The target is an mRNA interferase from Brevundimonas.

Target sequence: MVQRGEIWWIKLDPTVGHKIRKTRPCVIVSPDAMNRSGASIIVPLTGGGAHRRFRVPASVQDKPGSAAVDQVRTVDHTRLGRRIGEADPRLLREVLAVLREMFED

Starting minibinder: QDANYFAAEILLEYILNPDDIDEDDFDFTLKIAIAENKKNPVLVKALKKAEKAFKKGKKLKLSPETLKMLYEFISKEDGDEEALEILKKQ

Predicted starting complex, target first:
């Protein structure tokens, strides 16, 4: 059901001192073997910061933004909301390349 | 969960925590929510009002009827009693 490269609304934990969850568009970056097990690794999508290290330019529904690869995290599937669409293959490839760079010795 | 649930959640976030909003994050999120809710003019109007209020650094003011609609979208799907309790204290 959930697949790598899909973009979803995902419920993120609230900021300390605030009790309303933040719901944000995120791209699924975990392999489908993991996605079948009830958890996924995601990268949030944001409107700014494309010039920052570990950010990748992105577009969702023709709105320009960036993938905040430095904010990668695992979420349980109870936090997945609604599917928005799919990342284009270049975006997914670039995000995965940045993930590899972040974890390289 | 429906697109209107996420629009309601985004609007409530702004109403409850306007000072904790990341400018780039929120603007992008609003634009996506508007695109997803084109067939709900009440929500689109509220989302666009939030966009304008945010750009001006002003609080978002919605009618009591609209606030009740947002509350119902959140409670029907999530049953988040902590969020409801916080709203009652505002």
């Amino acid at each position: 059901m959930v697949q790598r490269g899909e973009i979803w609304w995902i419920k993120l934990d609230p900021t300390v001192g605030h009790k309303i969850r933040k719901t944000r568009p995120c791209v699924i970056v975990s392999p489908d073997a993991m996605n079948r097990s009830g958890a996924s690794i995601i990268v949030p999508l944001t409107g700014g910061g494309a010039h920052r290290r570990f950010r990748v330019p992105a577009s969702v529904q023709d709105k320009p933004g960036s993938a905040a690869v430095d904010q990668v995290r695992t979420v349980d599937h109870t936090r997945l909301g609604r599917r928005i669409g799919e990342a284009d293959p270049r975006l997914l490839r670039e995000v995965l390349a940045v993930l590899r760079e972040m974890f390289e010795d | 969960q429906d697109a209107n649930y996420f629009a309601a959640e985004i609007l409530l976030e702004y109403i409850l925590n306007p000072d904790d909003i990341d400018e780039d994050d929120f603007d992008f999120t609003l634009k996506i929510a508007i695109a997803e809710n084109k067939k709900n003019p009440v929500l689109v109007k509220a989302l666009k009002k939030a966009e304008k209020a945010f750009k001006k650094g002003k609080k978002l003011k919605l009618s009591p009827e609209t606030l009740k609609m947002l509350y119902e979208f959140i409670s029907k799907e999530d049953g988040d009693e902590e969020a409801l309790e916080i709203l009652k204290k505002q």

All structures here are computed, so every effect on binding is a prediction rather than a measurement.

Our first mutant is I10H/F28T. Binder Ile10 rests on target Trp9, while Phe28 fills a target pocket that includes Pro25, Leu45 and Val60. This mutant's predicted binding is far weaker than that of the starting design, our incumbent. No reliable bound arrangement emerges, plausibly because two hydrophobic contacts turn polar at once.

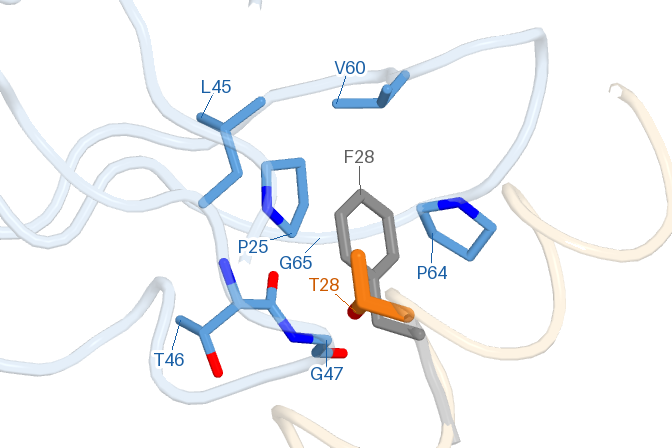
F28T near target Pro25, Leu45 and Val60, with the old side chain gray, the new orange and target residues blue. Here and below, any dashes link polar atoms that lie close in one sampled model; a bond that most other predictions lack is treated as absent in the text.

F28Y/I32V revisits that pocket and shortens Ile32, which touches target Trp9, Val60, Lys63 and Ile84. The pair is expected to leave binding about as is. Tyr28 keeps the pocket contacts and hydrogen-bonds to the target's backbone, suggesting that either ring serves. A tie leaves the incumbent in place.

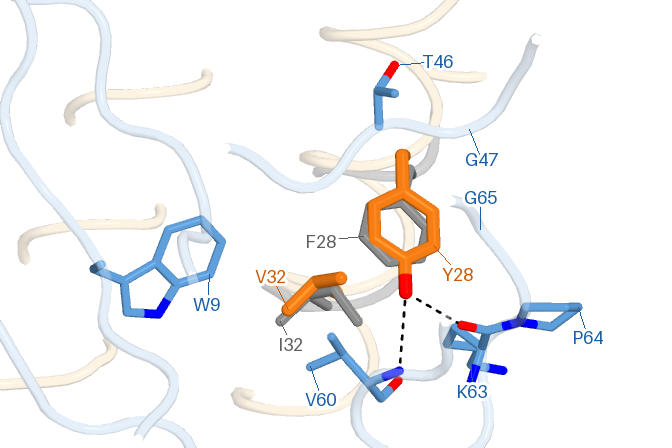
F28Y/I32V beside target Trp9, Val60 and Lys63.

N17R/E36D changes Asn17, hydrogen-bonded to target His18, and Glu36, which engages target Trp9 and Arg82. With both in place, the binder is predicted to match the incumbent. Arg17 bonds to target Thr15 and Ile20, and Asp36 retains the hydrogen bond and salt bridge, so probably little is lost.

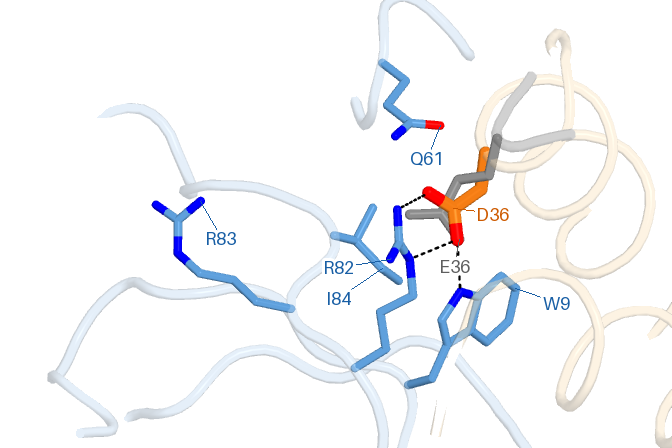
E36D near target Trp9 and Arg82.

In D24E/A35G, the original Asp24 makes a backbone-to-backbone hydrogen bond with target Gly47, and Ala35 touches target Gln61. Computed binding is on par with the incumbent's. Gly35 hardly reaches the target, but Glu24 keeps the backbone bond, which may explain the tolerance.

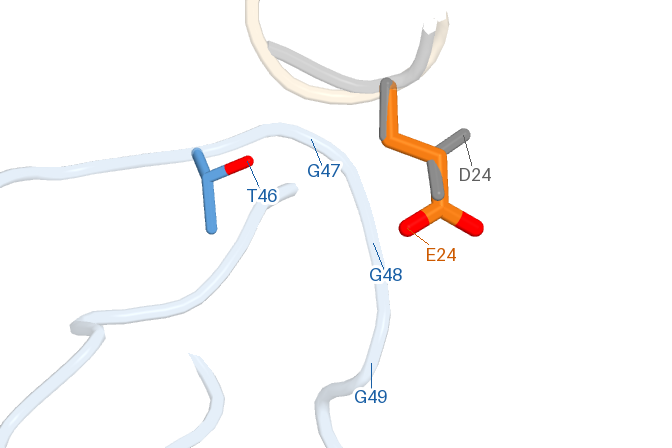
D24E beside target Gly47 and Gly48.

I32V/D78G trims Ile32, seated against target Trp9 and Val60, and replaces Asp78, which has no steady partner. We expect essentially unchanged binding. Val32 loses target Lys63 and Ile84 but keeps those two hydrophobic neighbors, which apparently suffice.

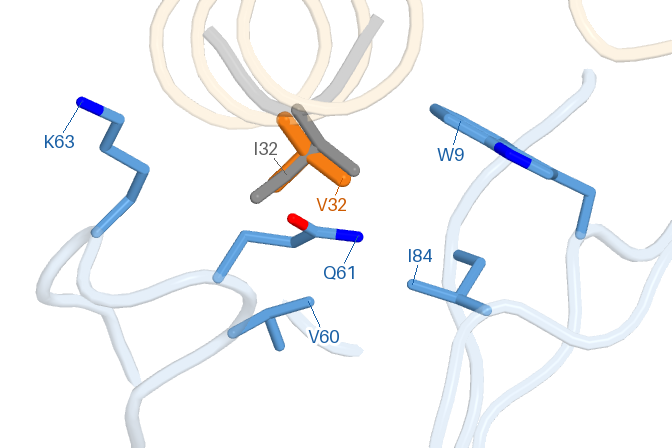
I32V near target Trp9, Val60 and Ile84.

Next is F6L/L16I. Phe6 lies against target Trp9, Lys11, Thr23, Gly81 and Arg82, and Leu16 against target Ile20. With these changes, the binder is predicted to outperform the incumbent, and both carry forward. Leu6 touches less of the target, while Ile16 adds target Thr15 and His18. Neighboring contacts shift too, so the gain may reflect a better overall fit.

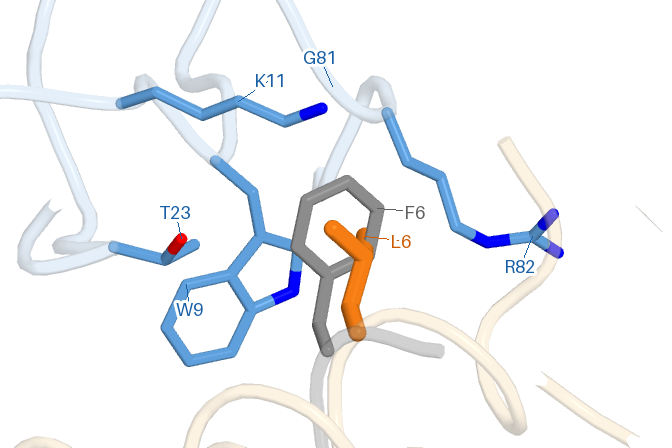
F6L beside target Trp9, Gly81 and Arg82.

N17D/E82D alters Asn17, bonded to the backbone of target Val16, and Glu82, bonded to the target loop from His18 to Ile20. Modelled binding is weaker than the incumbent's. Asp17 turns to target His18, Asp82 only grazes target Lys19, and binder Ile16 loses its added contacts. A looser hold on this loop may be responsible.

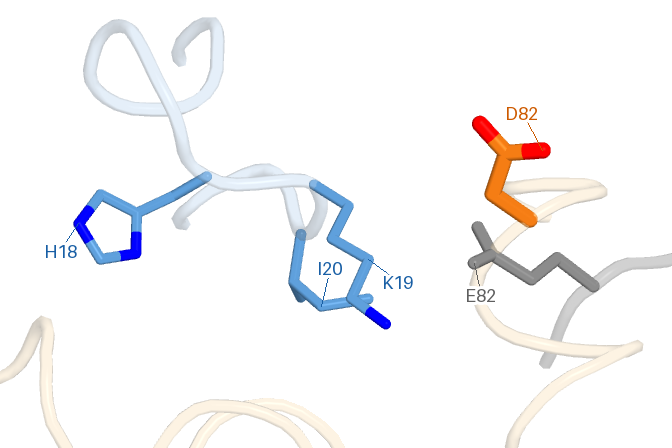
E82D beside target His18, Lys19 and Ile20.

D20T/T29M replaces Asp20, which engages target Val16 and Lys22, and Thr29, which touches target Trp9 and Arg24. It is expected to weaken binding greatly. Met29 keeps both neighbors, but Thr20 loses the salt bridge to Lys22, and binder Glu13 loses its own to Arg24. Those missing charge pairs are a likely cost.

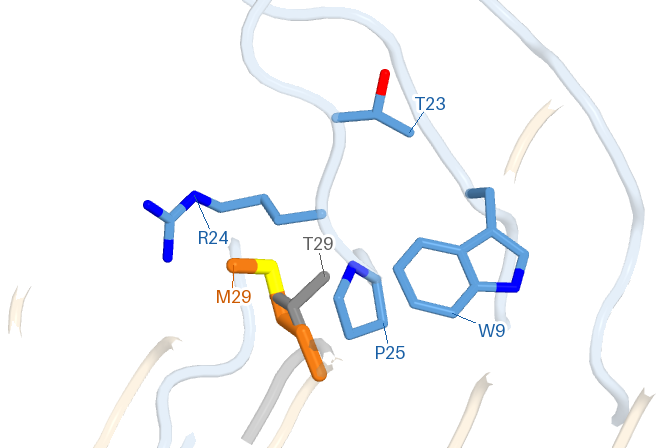
T29M near target Trp9 and Arg24.

Now consider I16Q/I32T. Ile16 touches target Thr15, His18 and Ile20, and Ile32 touches target Trp9, Val60, Gln61 and Lys63. So changed, the binder falls far below the incumbent in predicted binding. Gln16 bonds to the target's Ile20 backbone, while Thr32 keeps only Trp9. Since similarly sized valine is tolerated, polarity at 32 is a suspect, though it is not tested alone.

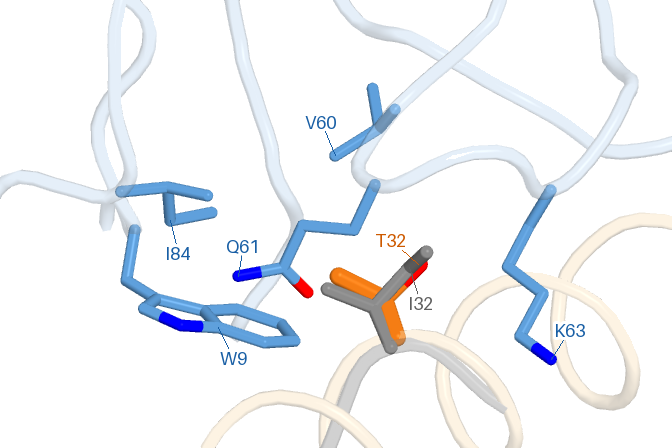
I32T beside target Trp9, Val60 and Lys63.

I10K/D24E/E36N changes Ile10 and Glu36, both on target Trp9, and Asp24, bonded to target Gly47. Computed binding is much weaker than the incumbent's. Lys10 finds no stable partner, Asn36 turns to target Gln61, and the backbone bond at 24 disappears. D24E was tolerated earlier, so uncovering Trp9 seems the likelier cause.

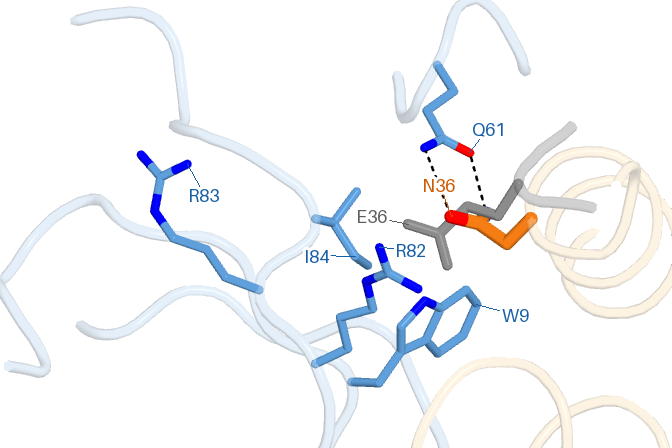
E36N near target Trp9 and Gln61.

D20F/D24H removes two acids, Asp20 at target Val16 and Lys22, and Asp24 at target Gly47 and Gly48. The expected result is a large loss of binding. His24 preserves the backbone bond, whereas Phe20 makes no lasting contact, which points tentatively to position 20.

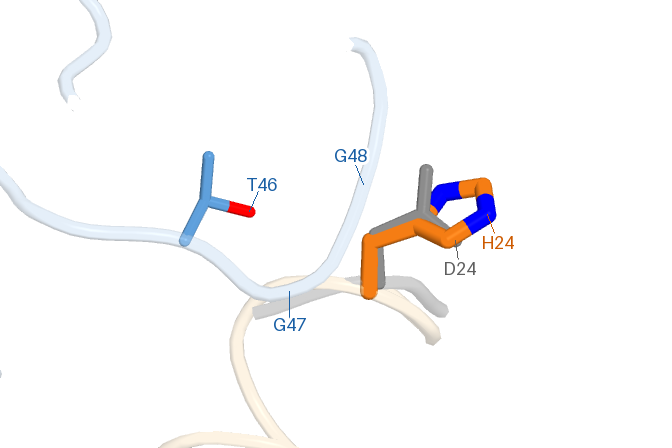
D24H beside target Thr46, Gly47 and Gly48.

D24L/E36K again replaces Asp24 at target Gly47, along with Glu36 at target Trp9 and Ile84. With this pair, the binder is predicted to underperform the incumbent badly. It cannot be placed reliably, so contacts offer no explanation, though Lys36 might be repelled by nearby target Arg82.

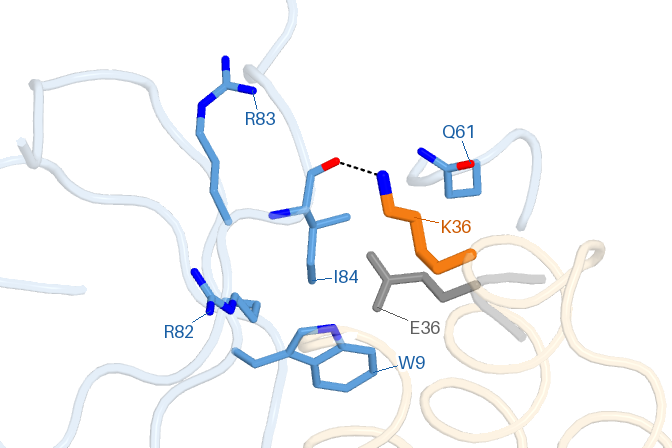
E36K near target Trp9, Arg82 and Ile84.

L6E/I16A changes Leu6, on target Trp9, Gly81 and Arg82, and Ile16, on target Thr15, His18 and Ile20. Predicted binding is stronger, making this the new incumbent. Ala16 scarcely reaches the target, but Glu6 lies along target Trp9 and Thr23 and hydrogen-bonds to the Arg82 backbone. Glutamate may suit this spot by combining a nonpolar stem with a polar tip, although the two changes are not separated.

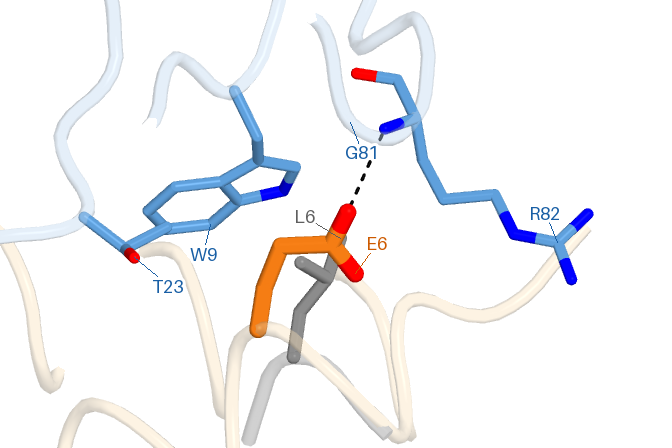
L6E beside target Trp9, Thr23 and Arg82.

In L12I/D20E/E82D, the old Leu12 brushes target Ile20, Asp20 now bonds to target His18, and Glu82 touches target Lys19 and Ile20. The trio is expected to improve binding, and all three carry forward. Binder Glu20 keeps His18 and Asp82 keeps Lys19, while binder Ile12 and Glu13 settle against target Ile20, a possible source of the gain. Notice that E82D also appeared in a losing mutant.

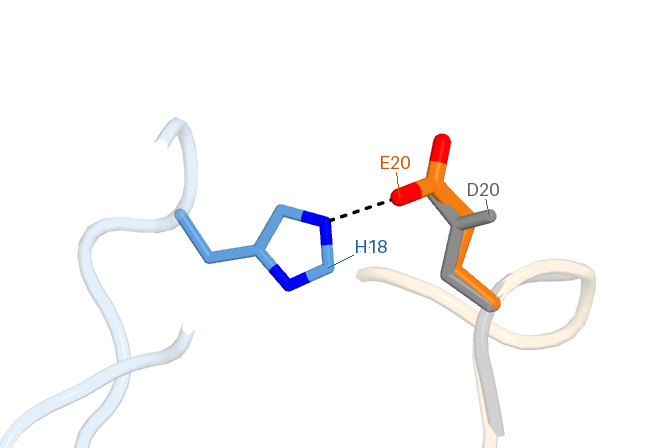
D20E beside target His18.

D2S/L87I alters Asp2, which skims target Arg82, and Leu87, which has no steady target contact. With these in place, modelled binding matches the incumbent's. Ser2 and Ile87 remain just as peripheral, which presumably explains the tie.

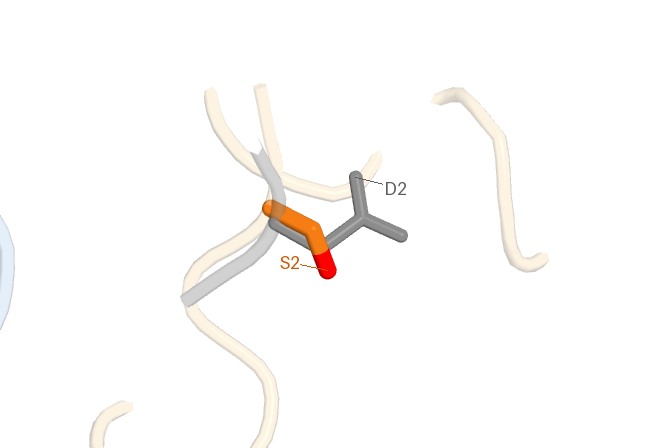
D2S, with no target residue close enough to draw.

I21K/D80E changes Ile21, which lacks a target partner, and Asp80, salt-bridged to target Arg21. This mutant's computed binding is far weaker than the incumbent's. Lys21 gains no partner, Glu80 loses the bridge, and binder Tyr5 loses its bond to the same arginine. Side-chain length may matter at 80, or the lysine may disturb the binder's own loop.

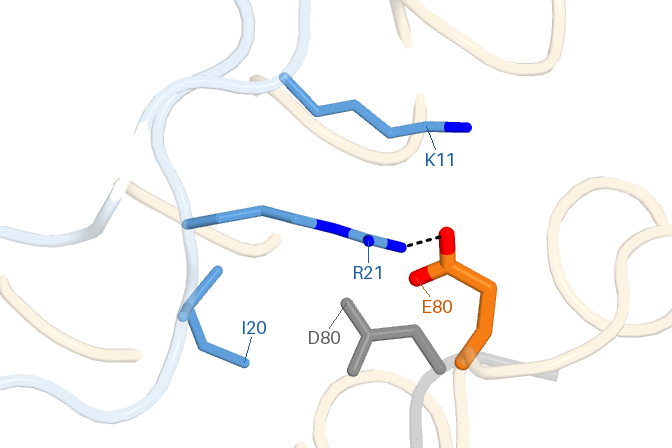
D80E near target Lys11, Ile20 and Arg21.

D78A/D80H removes Asp78, now paired with target Lys11 and Arg21, and Asp80, paired with that arginine too. It is expected to weaken binding. Neither replacement holds the target, suggesting that this basic patch favors acids. When Asp78 was replaced earlier, it had no such partners to lose.

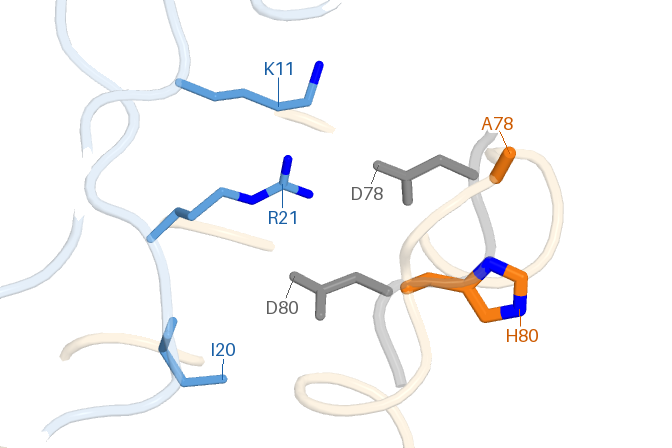
D78A/D80H near target Lys11 and Arg21.

I10V/I32V shortens two isoleucines that rest on target Trp9. With both valines, the binder is predicted to match the incumbent. Val10 barely reaches the ring, but Val32 contacts target Trp9, Pro25 and Val60, perhaps preserving enough hydrophobic cover.

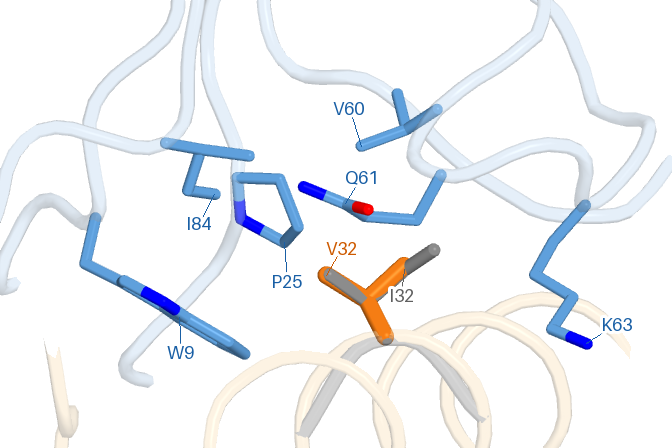
I32V beside target Trp9, Pro25 and Val60.

The best design therefore comes from F6L/L16I, then L6E/I16A, then L12I/D20E/E82D. Its net changes are F6E/L12I/L16A/D20E/E82D, its interface is modelled with confidence, and its predicted binding is far better than the starting design's.

Final sequence: QDANYEAAEILIEYIANPDEIDEDDFDFTLKIAIAENKKNPVLVKALKKAEKAFKKGKKLKLSPETLKMLYEFISKEDGDEDALEILKKQ

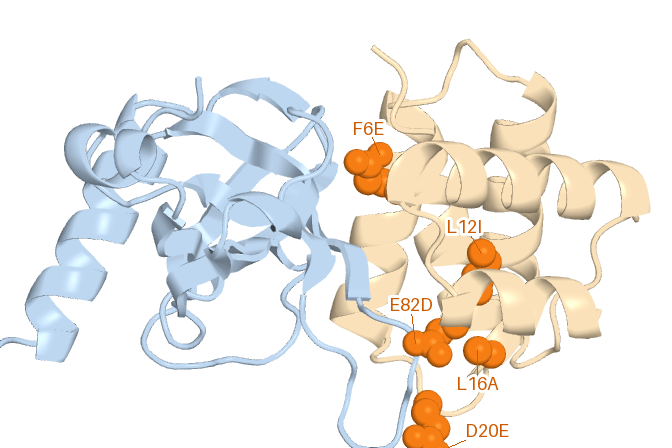
The final complex, with the target pale blue, the binder pale orange and side chains that differ from the start as orange spheres.

So what does this target want? The predictions favor a hydrophobic center, with an aromatic ring at binder position 28 in the target's Pro25, Leu45 and Val60 pocket, and isoleucine or valine at 10 and 32 around target Trp9. Glutamate suits position 6, isoleucine at 12 meets target Ile20, and position 16 can be small. Position 24 contributes a backbone bond to target Gly47.

Around that center, the predictions favor acids: binder Glu13 and Asp25 for target Arg24, Glu20 for target His18, Asp78 and Asp80 for the target's Lys11 and Arg21 patch, and either acid at 36. They disfavor polar replacements in the center, lysine at 21 together with a longer acid at 80, and loss of the acids at 20, 36 or 80. Because every mutant combines changes, each of these single-position preferences remains an inference.